The target was a helix-turn-helix protein of the HxlR type from Actinomycetes, a member of a family of bacterial DNA-binding regulators.

Target sequence: MASRGPLDPRCGIARSLDLLGERWALLVVREALLGHTRFSQFRARLGLSPDVLTARLDSLVAAGVLERSTYREDGARERVEYLLTDAGRNLAPVLAALAVWGDEHDPHPDGAARRFSVAASGEPVRVAFVTGDGHVVEPADVEMVPRAGD

The site of interest combined the helical residues F39, S40, R43, A44, P50, T54 and L57 with R79 and Y82 from strands and S49 and R77 from loops. The binder was a nanobody of 124 residues, numbered here sequentially along its chain.

Starting nanobody: QVQLQESGGGLVQAGGSLRLSCAASEHTDDLAVMGWFRQAPGKEREFVAAIYLFDDSTYYADSVKGRFTISRDNAKRTQYLQMSSLKPEDTAVYYCAADEDGMYFTDPDDYDYWGQGTQVTVSS

Predicted complex (target, then binder):
Amino acid sequence: MASRGPLDPRCGIARSLDLLGERWALLVVREALLGHTRFSQFRARLGLSPDVLTARLDSLVAAGVLERSTYREDGARERVEYLLTDAGRNLAPVLAALAVWGDEHDPHPDGAARRFSVAASGEPVRVAFVTGDGHVVEPADVEMVPRAGD
Amino acid sequence: QVQLQESGGGLVQAGGSLRLSCAASEHTDDLAVMGWFRQAPGKEREFVAAIYLFDDSTYYADSVKGRFTISRDNAKRTQYLQMSSLKPEDTAVYYCAADEDGMYFTDPDDYDYWGQGTQVTVSS
């Protein structure tokens, strides 16, 4: 659901929800991060009706998260793939944080469905707050503060 | 590459039933949707029904809902259109169609593979 009304126009969280807050939007991005690019692939993974999935893909393209790319095989009509943009790929840490939060606060009895790893080595990774010096800070020690007078 | 062949058309009285079949010549692993379209003389080809191969979900034109049922048998690479409570307005050439994507499943221009058609005539 896109947010409307008297929101601070500088709030990045609110602006992100205007683009991504519709049901299924981040789940489509999850499937794209797994390498799926075609409408039929998204349909099979998510079980959405064609109309709902079409609307979600269109809005993610309009938001700059996905882009359309066309190709044609011999004897076939032109086909469309949906590819992640750089902005779309940058949602990976957001999805990882959501997955960790969900696994902690609404756990499934069979455990977590996904893990995150370094692609080349398979080394497990986690999402963390890191200072400018490279030190990891636990969430309990982090606070959100207003931006002071620049 | 995929070839589709319809069968089962014919002449039937209003109120009657008919079952159309559509056999694929090759393995259907790459197909996402199969469907039926029909064309009456002097009219454009119109959507009748579709089935998505992953989950067997089905979609129907309003004019046939409750009367027609689309189904398939993956082992035989065949889909079926069971038509019941037929009306003279259902008289048309019926075409089987298939596509690898299925985004705009009611639009005949979005289907790559077509059969040659089978005539269904419903007499009053």

All structures and changes in binding described here were computed, and none was measured. The starting nanobody could not be placed on the target with confidence. It served as the initial lead, and each mutant was made from, and compared with, the current lead.

The double mutation D110E/Y111W, in CDR3, was predicted to strengthen binding. The nanobody now took up a defined position, in which E110 made a backbone hydrogen bond to target R77 and W111 lightly brushed the same arginine. The pair may have helped to seat this end of CDR3 against the target, although their separate contributions were unknown. This mutant became the current lead.

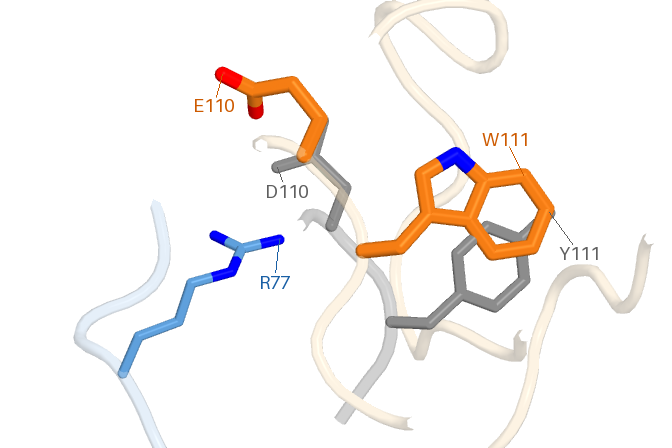
D110E/Y111W is shown with target R77, with old side chains in gray, new ones in orange and the target residue in blue. Dashes in these pictures mark polar contacts in a single prediction; some don't hold up in repeat predictions, and the text doesn't count them.

With D99E/D101R, also in CDR3, computed binding went down sharply. In the lead, D99 formed a salt bridge with target R79, while D101 lay against target F39 and hydrogen-bonded to its backbone. The mutant had no reliable binding mode. Glutamate kept the charge at position 99 but lengthened the side chain, whereas arginine reversed the charge at 101 near a basic part of the target. Repulsion was a plausible cause, but either mutation could have been responsible, and neither was kept.

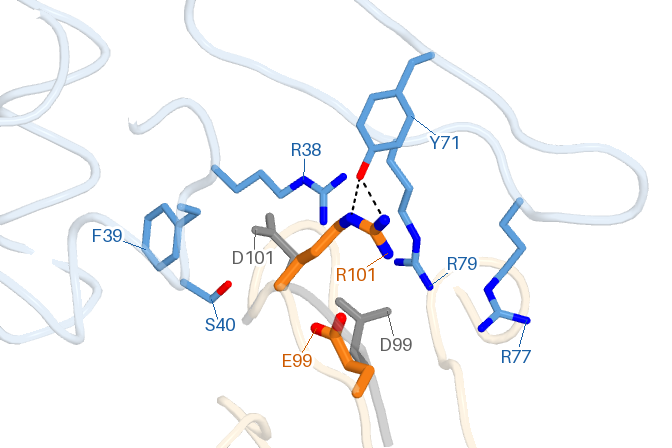
D99E/D101R is shown among target R38, F39, S40, Y71, R77 and R79.

The CDR3 mutant G102R was a far poorer predicted binder. G102 had only grazed target F39 and P50, yet with arginine in its place the complex could no longer be modelled with confidence. A glycine with little contact can still matter, because it fits where there is no room for a side chain and allows backbone angles that strain other residues.

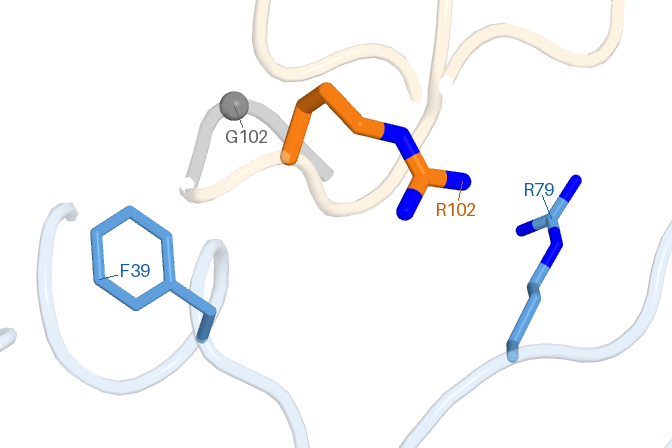
G102R is shown with target F39 and R79.

G102Y, at the same position, was strongly disfavored by the calculation. An aromatic ring might in principle have built on the glycine's faint contacts with target F39 and P50, but no well-defined complex emerged. Since two chemically different large residues had both fared badly, limited space or loop geometry was a likelier explanation than charge. G102 stayed.

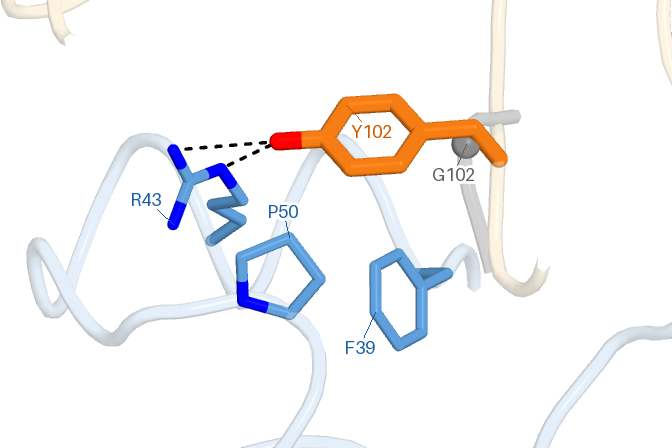
G102Y is shown with target F39, R43 and P50.

The CDR3 pair D99Y/M103S was far inferior by the score. Tyrosine removed the negative charge that had paired with target R79, and serine removed most of a methionine side chain that had rested against target F39, T54 and Y82. The position of the nanobody became uncertain. Either loss could have accounted for this, and the current lead was unchanged.

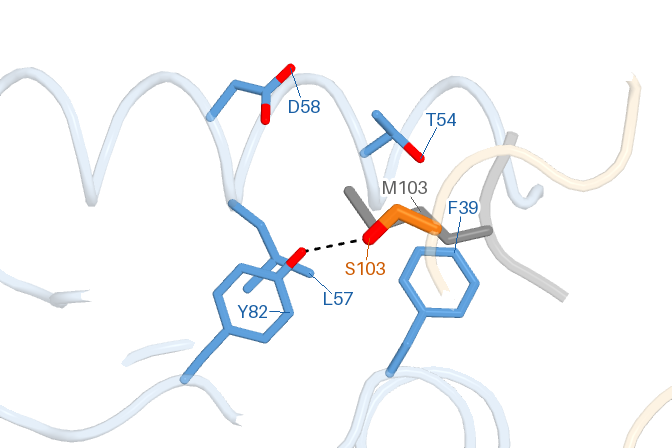
M103S is shown with target F39, T54, L57, D58 and Y82.

F105E, further along CDR3, was predicted to weaken binding. The phenylalanine had packed against target P50, a common pairing in which an aromatic face covers the nonpolar ring of proline. Glutamate offered a charged group that is costly to withdraw from water, which probably suited this patch poorly. The mutant lacked a dependable placement and was set aside.

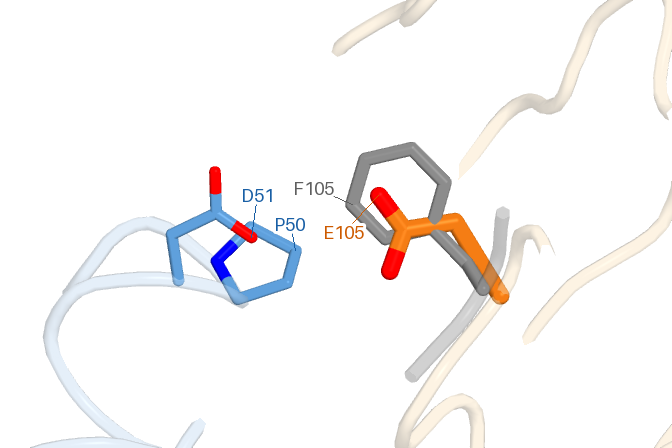
F105E is shown with target P50 and D51.

For M103Q, in CDR3, computed binding went up. Methionine had simply packed against target F39, T54 and Y82. Glutamine, which is similar in length, preserved the contact with F39 and formed hydrogen bonds to T54 and Y82. Its amide appeared to be a better match for a surface that mixed aromatic rings with hydroxyl groups. Elsewhere, binder Y59 gained a hydrogen bond to target R43 and binder Y104 lost one to target D58, so the effect may not have been wholly local. M103Q joined D110E/Y111W in the current lead.

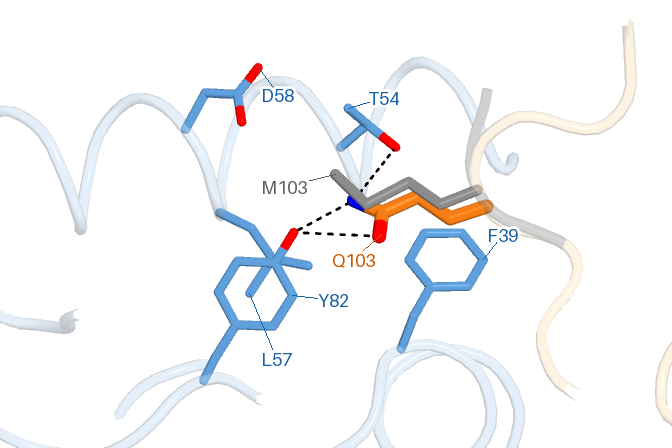
M103Q is shown with target F39, T54, L57, D58 and Y82.

Q103P was predicted to weaken binding greatly. Proline still lay against target F39, but it had no polar side chain to bond with target T54 and Y82, and its ring may also have distorted the loop. Binder Y59 lost its hydrogen bond to target R43, and binder D99 lost the salt bridge that it made in this lead with target R77. Binder D101 gained contacts with target R38 and S40, and binder E100 no longer sat near the like charge of target E73, but these changes evidently did not compensate. Q103 was retained.

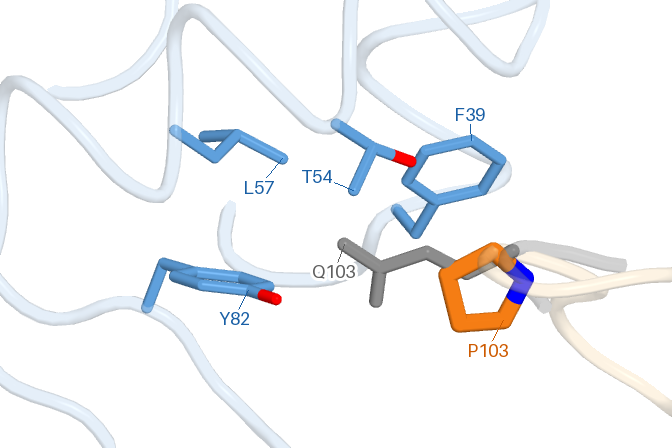
Q103P is shown with target F39, T54, L57 and Y82.

In CDR2, Y52F left computed binding essentially unchanged. Phenylalanine lay against target R43 and P50 as tyrosine had, and binder F54 picked up a contact with target G47. The ring therefore seemed to do the work at position 52, with the hydroxyl adding little. In the absence of a gain, the lead kept Y52.

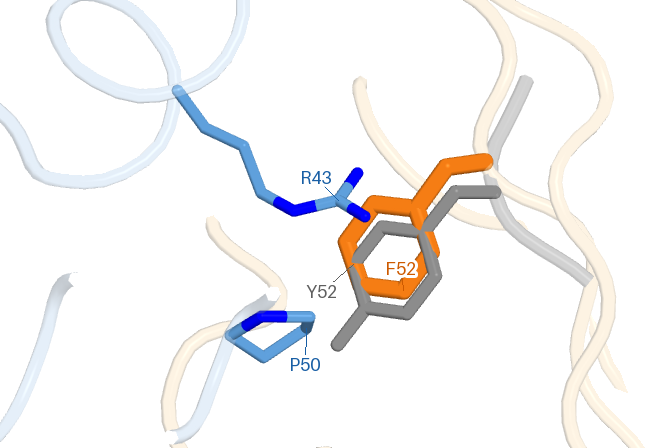
Y52F is shown with target R43 and P50.

A32M/F105M, which combined mutations in CDR1 and CDR3, was a poorer predicted binder. M32 made fuller contact with target S40 than alanine had, M105 took over the packing against target P50, and binder D101 gained a hydrogen bond to the backbone of target S40. These contacts did not explain the decline. A flexible methionine may have covered the proline less well than a flat ring, but a cost from A32M could not be excluded. Both mutations were dropped.

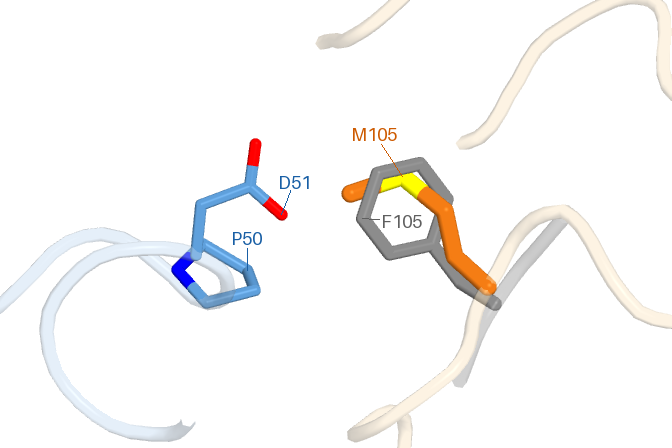
F105M is shown with target P50 and D51.

Y52R/G102T, spanning CDR2 and CDR3, was heavily disfavored by the calculation. It exchanged the ring that had lain against target R43 and P50 for a positive side chain, which R43 could repel. It also put a branched residue in place of the glycine near target F39 and P50. No trustworthy complex was obtained, and the mutant was discarded. The result agreed with the earlier substitutions of G102, although it did not show which mutation did the damage.

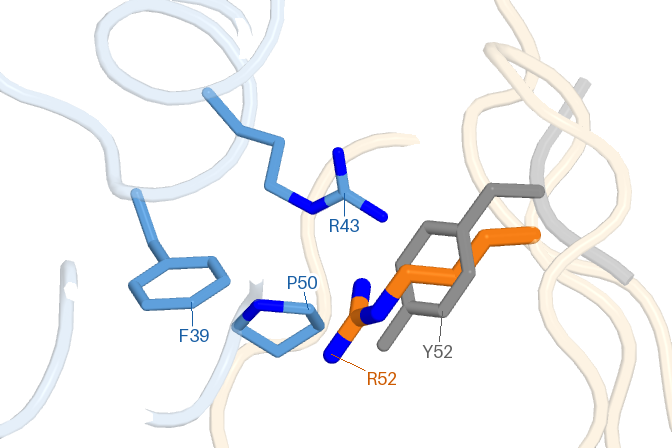
Y52R is shown with target F39, R43 and P50.

With F105S, computed binding fell steeply. The small, polar serine could presumably replace little of the packing between phenylalanine and target P50, and the nanobody lost its well-defined position. Taken with F105E, this suggested that losing the large nonpolar surface was harmful whether or not a charge was introduced. F105 remained in the lead.

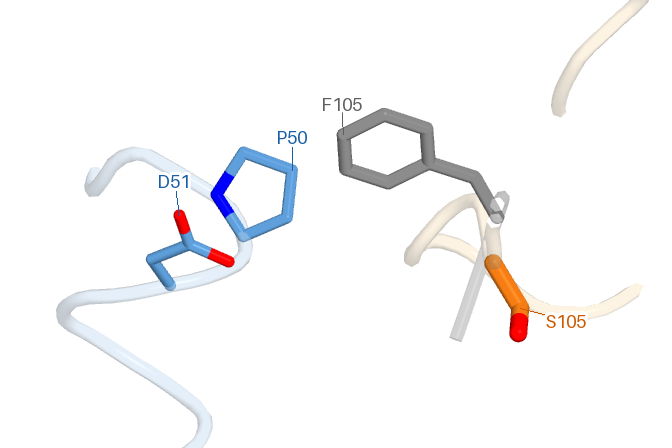
F105S, overlaid on the pose of the current lead, is shown with target P50 and D51.

The CDR2 mutant D55N was about equal to the lead by the score. Aspartate had formed a salt bridge with target R43, whereas the neutral asparagine made only glancing contact, and binder F54 gained packing against target G47. A salt bridge can contribute little overall when its partners are also well solvated apart, and the new packing may have offset a small loss. The mutation was not adopted.

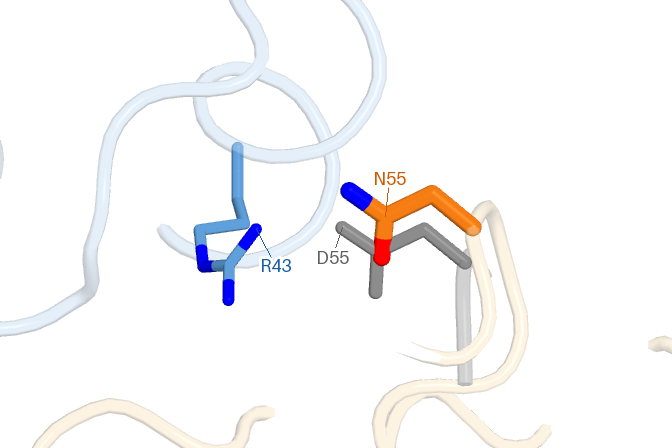
D55N is shown with target R43.

D109E, in CDR3, was neither favored nor disfavored to any clear degree. Both acids made only marginal contact with target R77. Position 109 apparently lay at the rim of the interface, where an extra methylene group made little difference, and the lead kept D109.

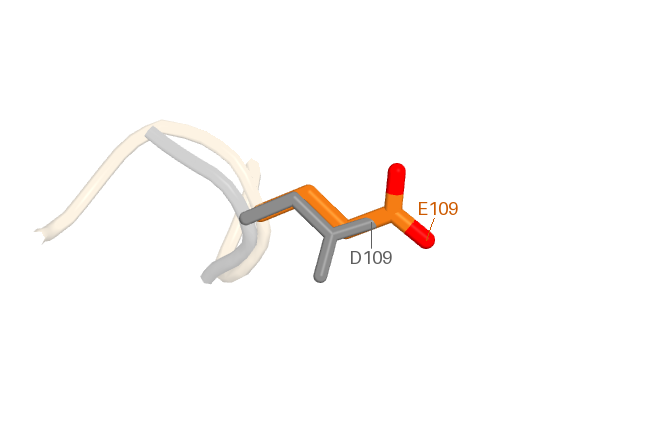
D109E is shown with no target residue near enough to be drawn.

The CDR3 mutant E100D/D101Y was a much poorer predicted binder. In the lead, E100 rested against target R79, though close to the like charge of target E73, and D101 lightly touched target F39, S40, R77 and R79. The mutant could not be positioned reliably and was rejected. As with D99E/D101R, a bulky residue had displaced the aspartate at 101, which hinted that a small acid suited this basic neighborhood. D101 was never mutated alone, however, and shortening E100 might also have mattered.

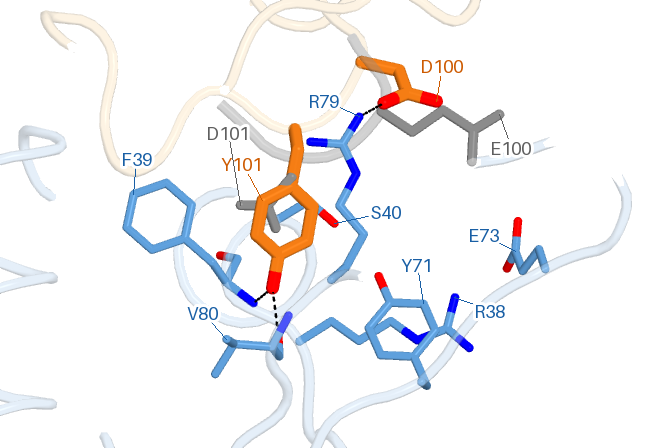
E100D/D101Y is shown among target R38, F39, S40, Y71, E73, R79 and V80.

Q103R was predicted to weaken binding by a wide margin. Arginine kept the packing against target F39 and the hydrogen bond to Y82, and it reached target V80. However, it lost the bond to target T54 and brought its positive charge close to target R68. The hydrogen bond from binder Y59 to target R43 and the salt bridge from binder E110 to target R77 also disappeared, while binder D101 gained bonds to the backbone of target F39 and S40. Arginine was probably too long and unsuitably charged for this spot, and glutamine stayed.

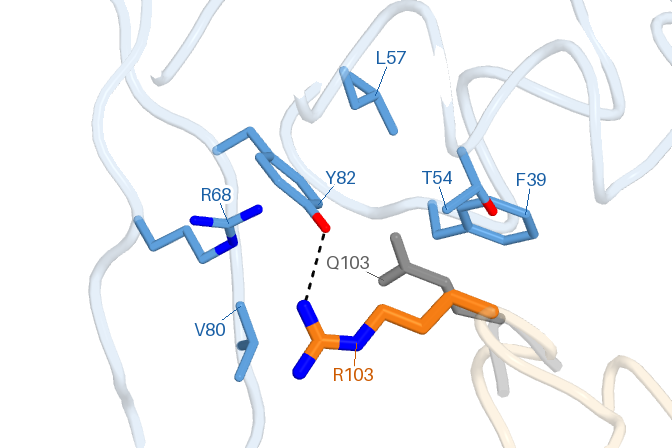
Q103R is shown with target F39, T54, L57, R68, V80 and Y82.

F54L/G102R, in CDR2 and CDR3, was markedly inferior by the score. Binder F54 had packed against target A44 and G102 had skimmed target F39 and P50, but the mutant had no clear binding mode. G102R alone had been similarly damaging in an earlier lead and was probably enough to explain the result, so little could be inferred about leucine at position 54. Neither mutation was carried forward.

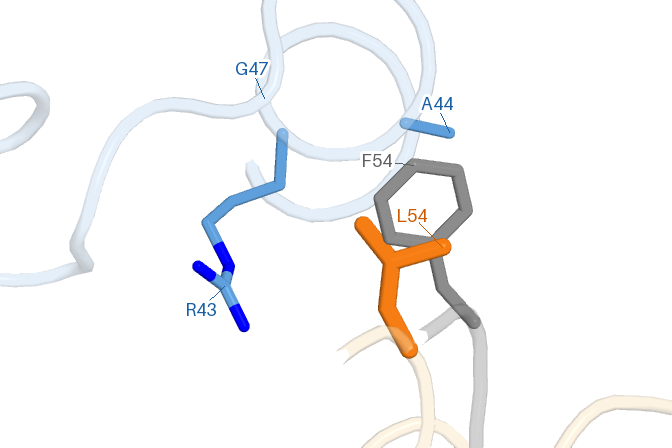
F54L is shown with target R43, A44 and G47.

F54S, in CDR2, was predicted to strengthen binding greatly. Serine maintained the contact that phenylalanine had made with target A44 and added a hydrogen bond to target R43, while binder Y59 gave up its own bond to that arginine. The large ring was evidently unnecessary for touching the alanine, and a small hydroxyl-bearing residue may have let CDR2 fit more closely around the arginine. The mutation was accepted.

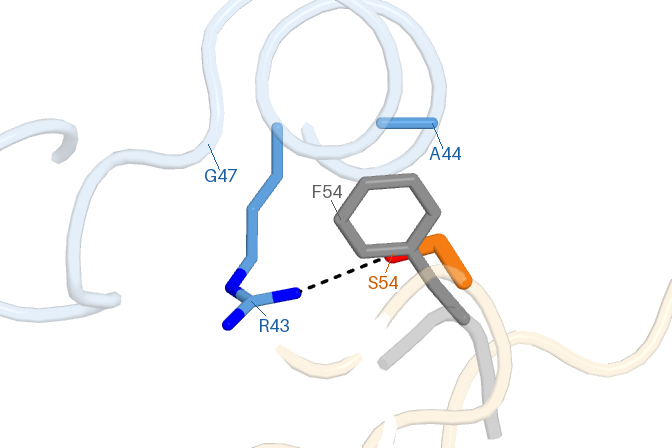
F54S is shown with target R43, A44 and G47.

The best design overall thus carried F54S/M103Q/D110E/Y111W. It was a far better predicted binder than the starting nanobody, and its interface was modelled with confidence.

Final nanobody: QVQLQESGGGLVQAGGSLRLSCAASEHTDDLAVMGWFRQAPGKEREFVAAIYLSDDSTYYADSVKGRFTISRDNAKRTQYLQMSSLKPEDTAVYYCAADEDGQYFTDPDEWDYWGQGTQVTVSS

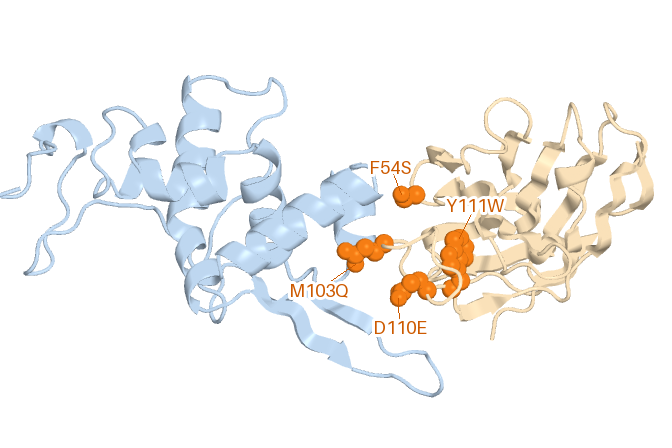
The whole final complex is shown with the target in pale blue, the binder in pale orange and the side chains that differ from the start as orange spheres.

The predictions favored a binder that met the target's arginines with polar and acidic groups. In CDR2, S54 and S57 hydrogen-bonded to target R43 and D55 formed a salt bridge with it. Serine was much preferred to phenylalanine at position 54, whereas the charge at 55 appeared dispensable. In CDR3, D99, E110 and D112 formed salt bridges with target R77, D112 also paired with target R79, and E100 made a backbone hydrogen bond to target S40, although none of these acids was tested singly.

Around target P50 and F39, the predictions favored rings and a close fit. Binder Y52, Y59 and F105 surrounded the proline, with tyrosine or phenylalanine serving equally at 52 and phenylalanine the best residue tried at 105. Position 103 did best with glutamine, a neutral side chain able to lie against target F39 while bonding to target T54 and Y82, and binder Y104 added packing against that threonine. The changes to avoid, by the calculation, were a large residue in place of G102, proline or arginine at 103, and a small polar or acidic residue at 105. Less certainly, because the evidence came from double mutants, the same held for bulky replacements of the aspartates at 99 and 101.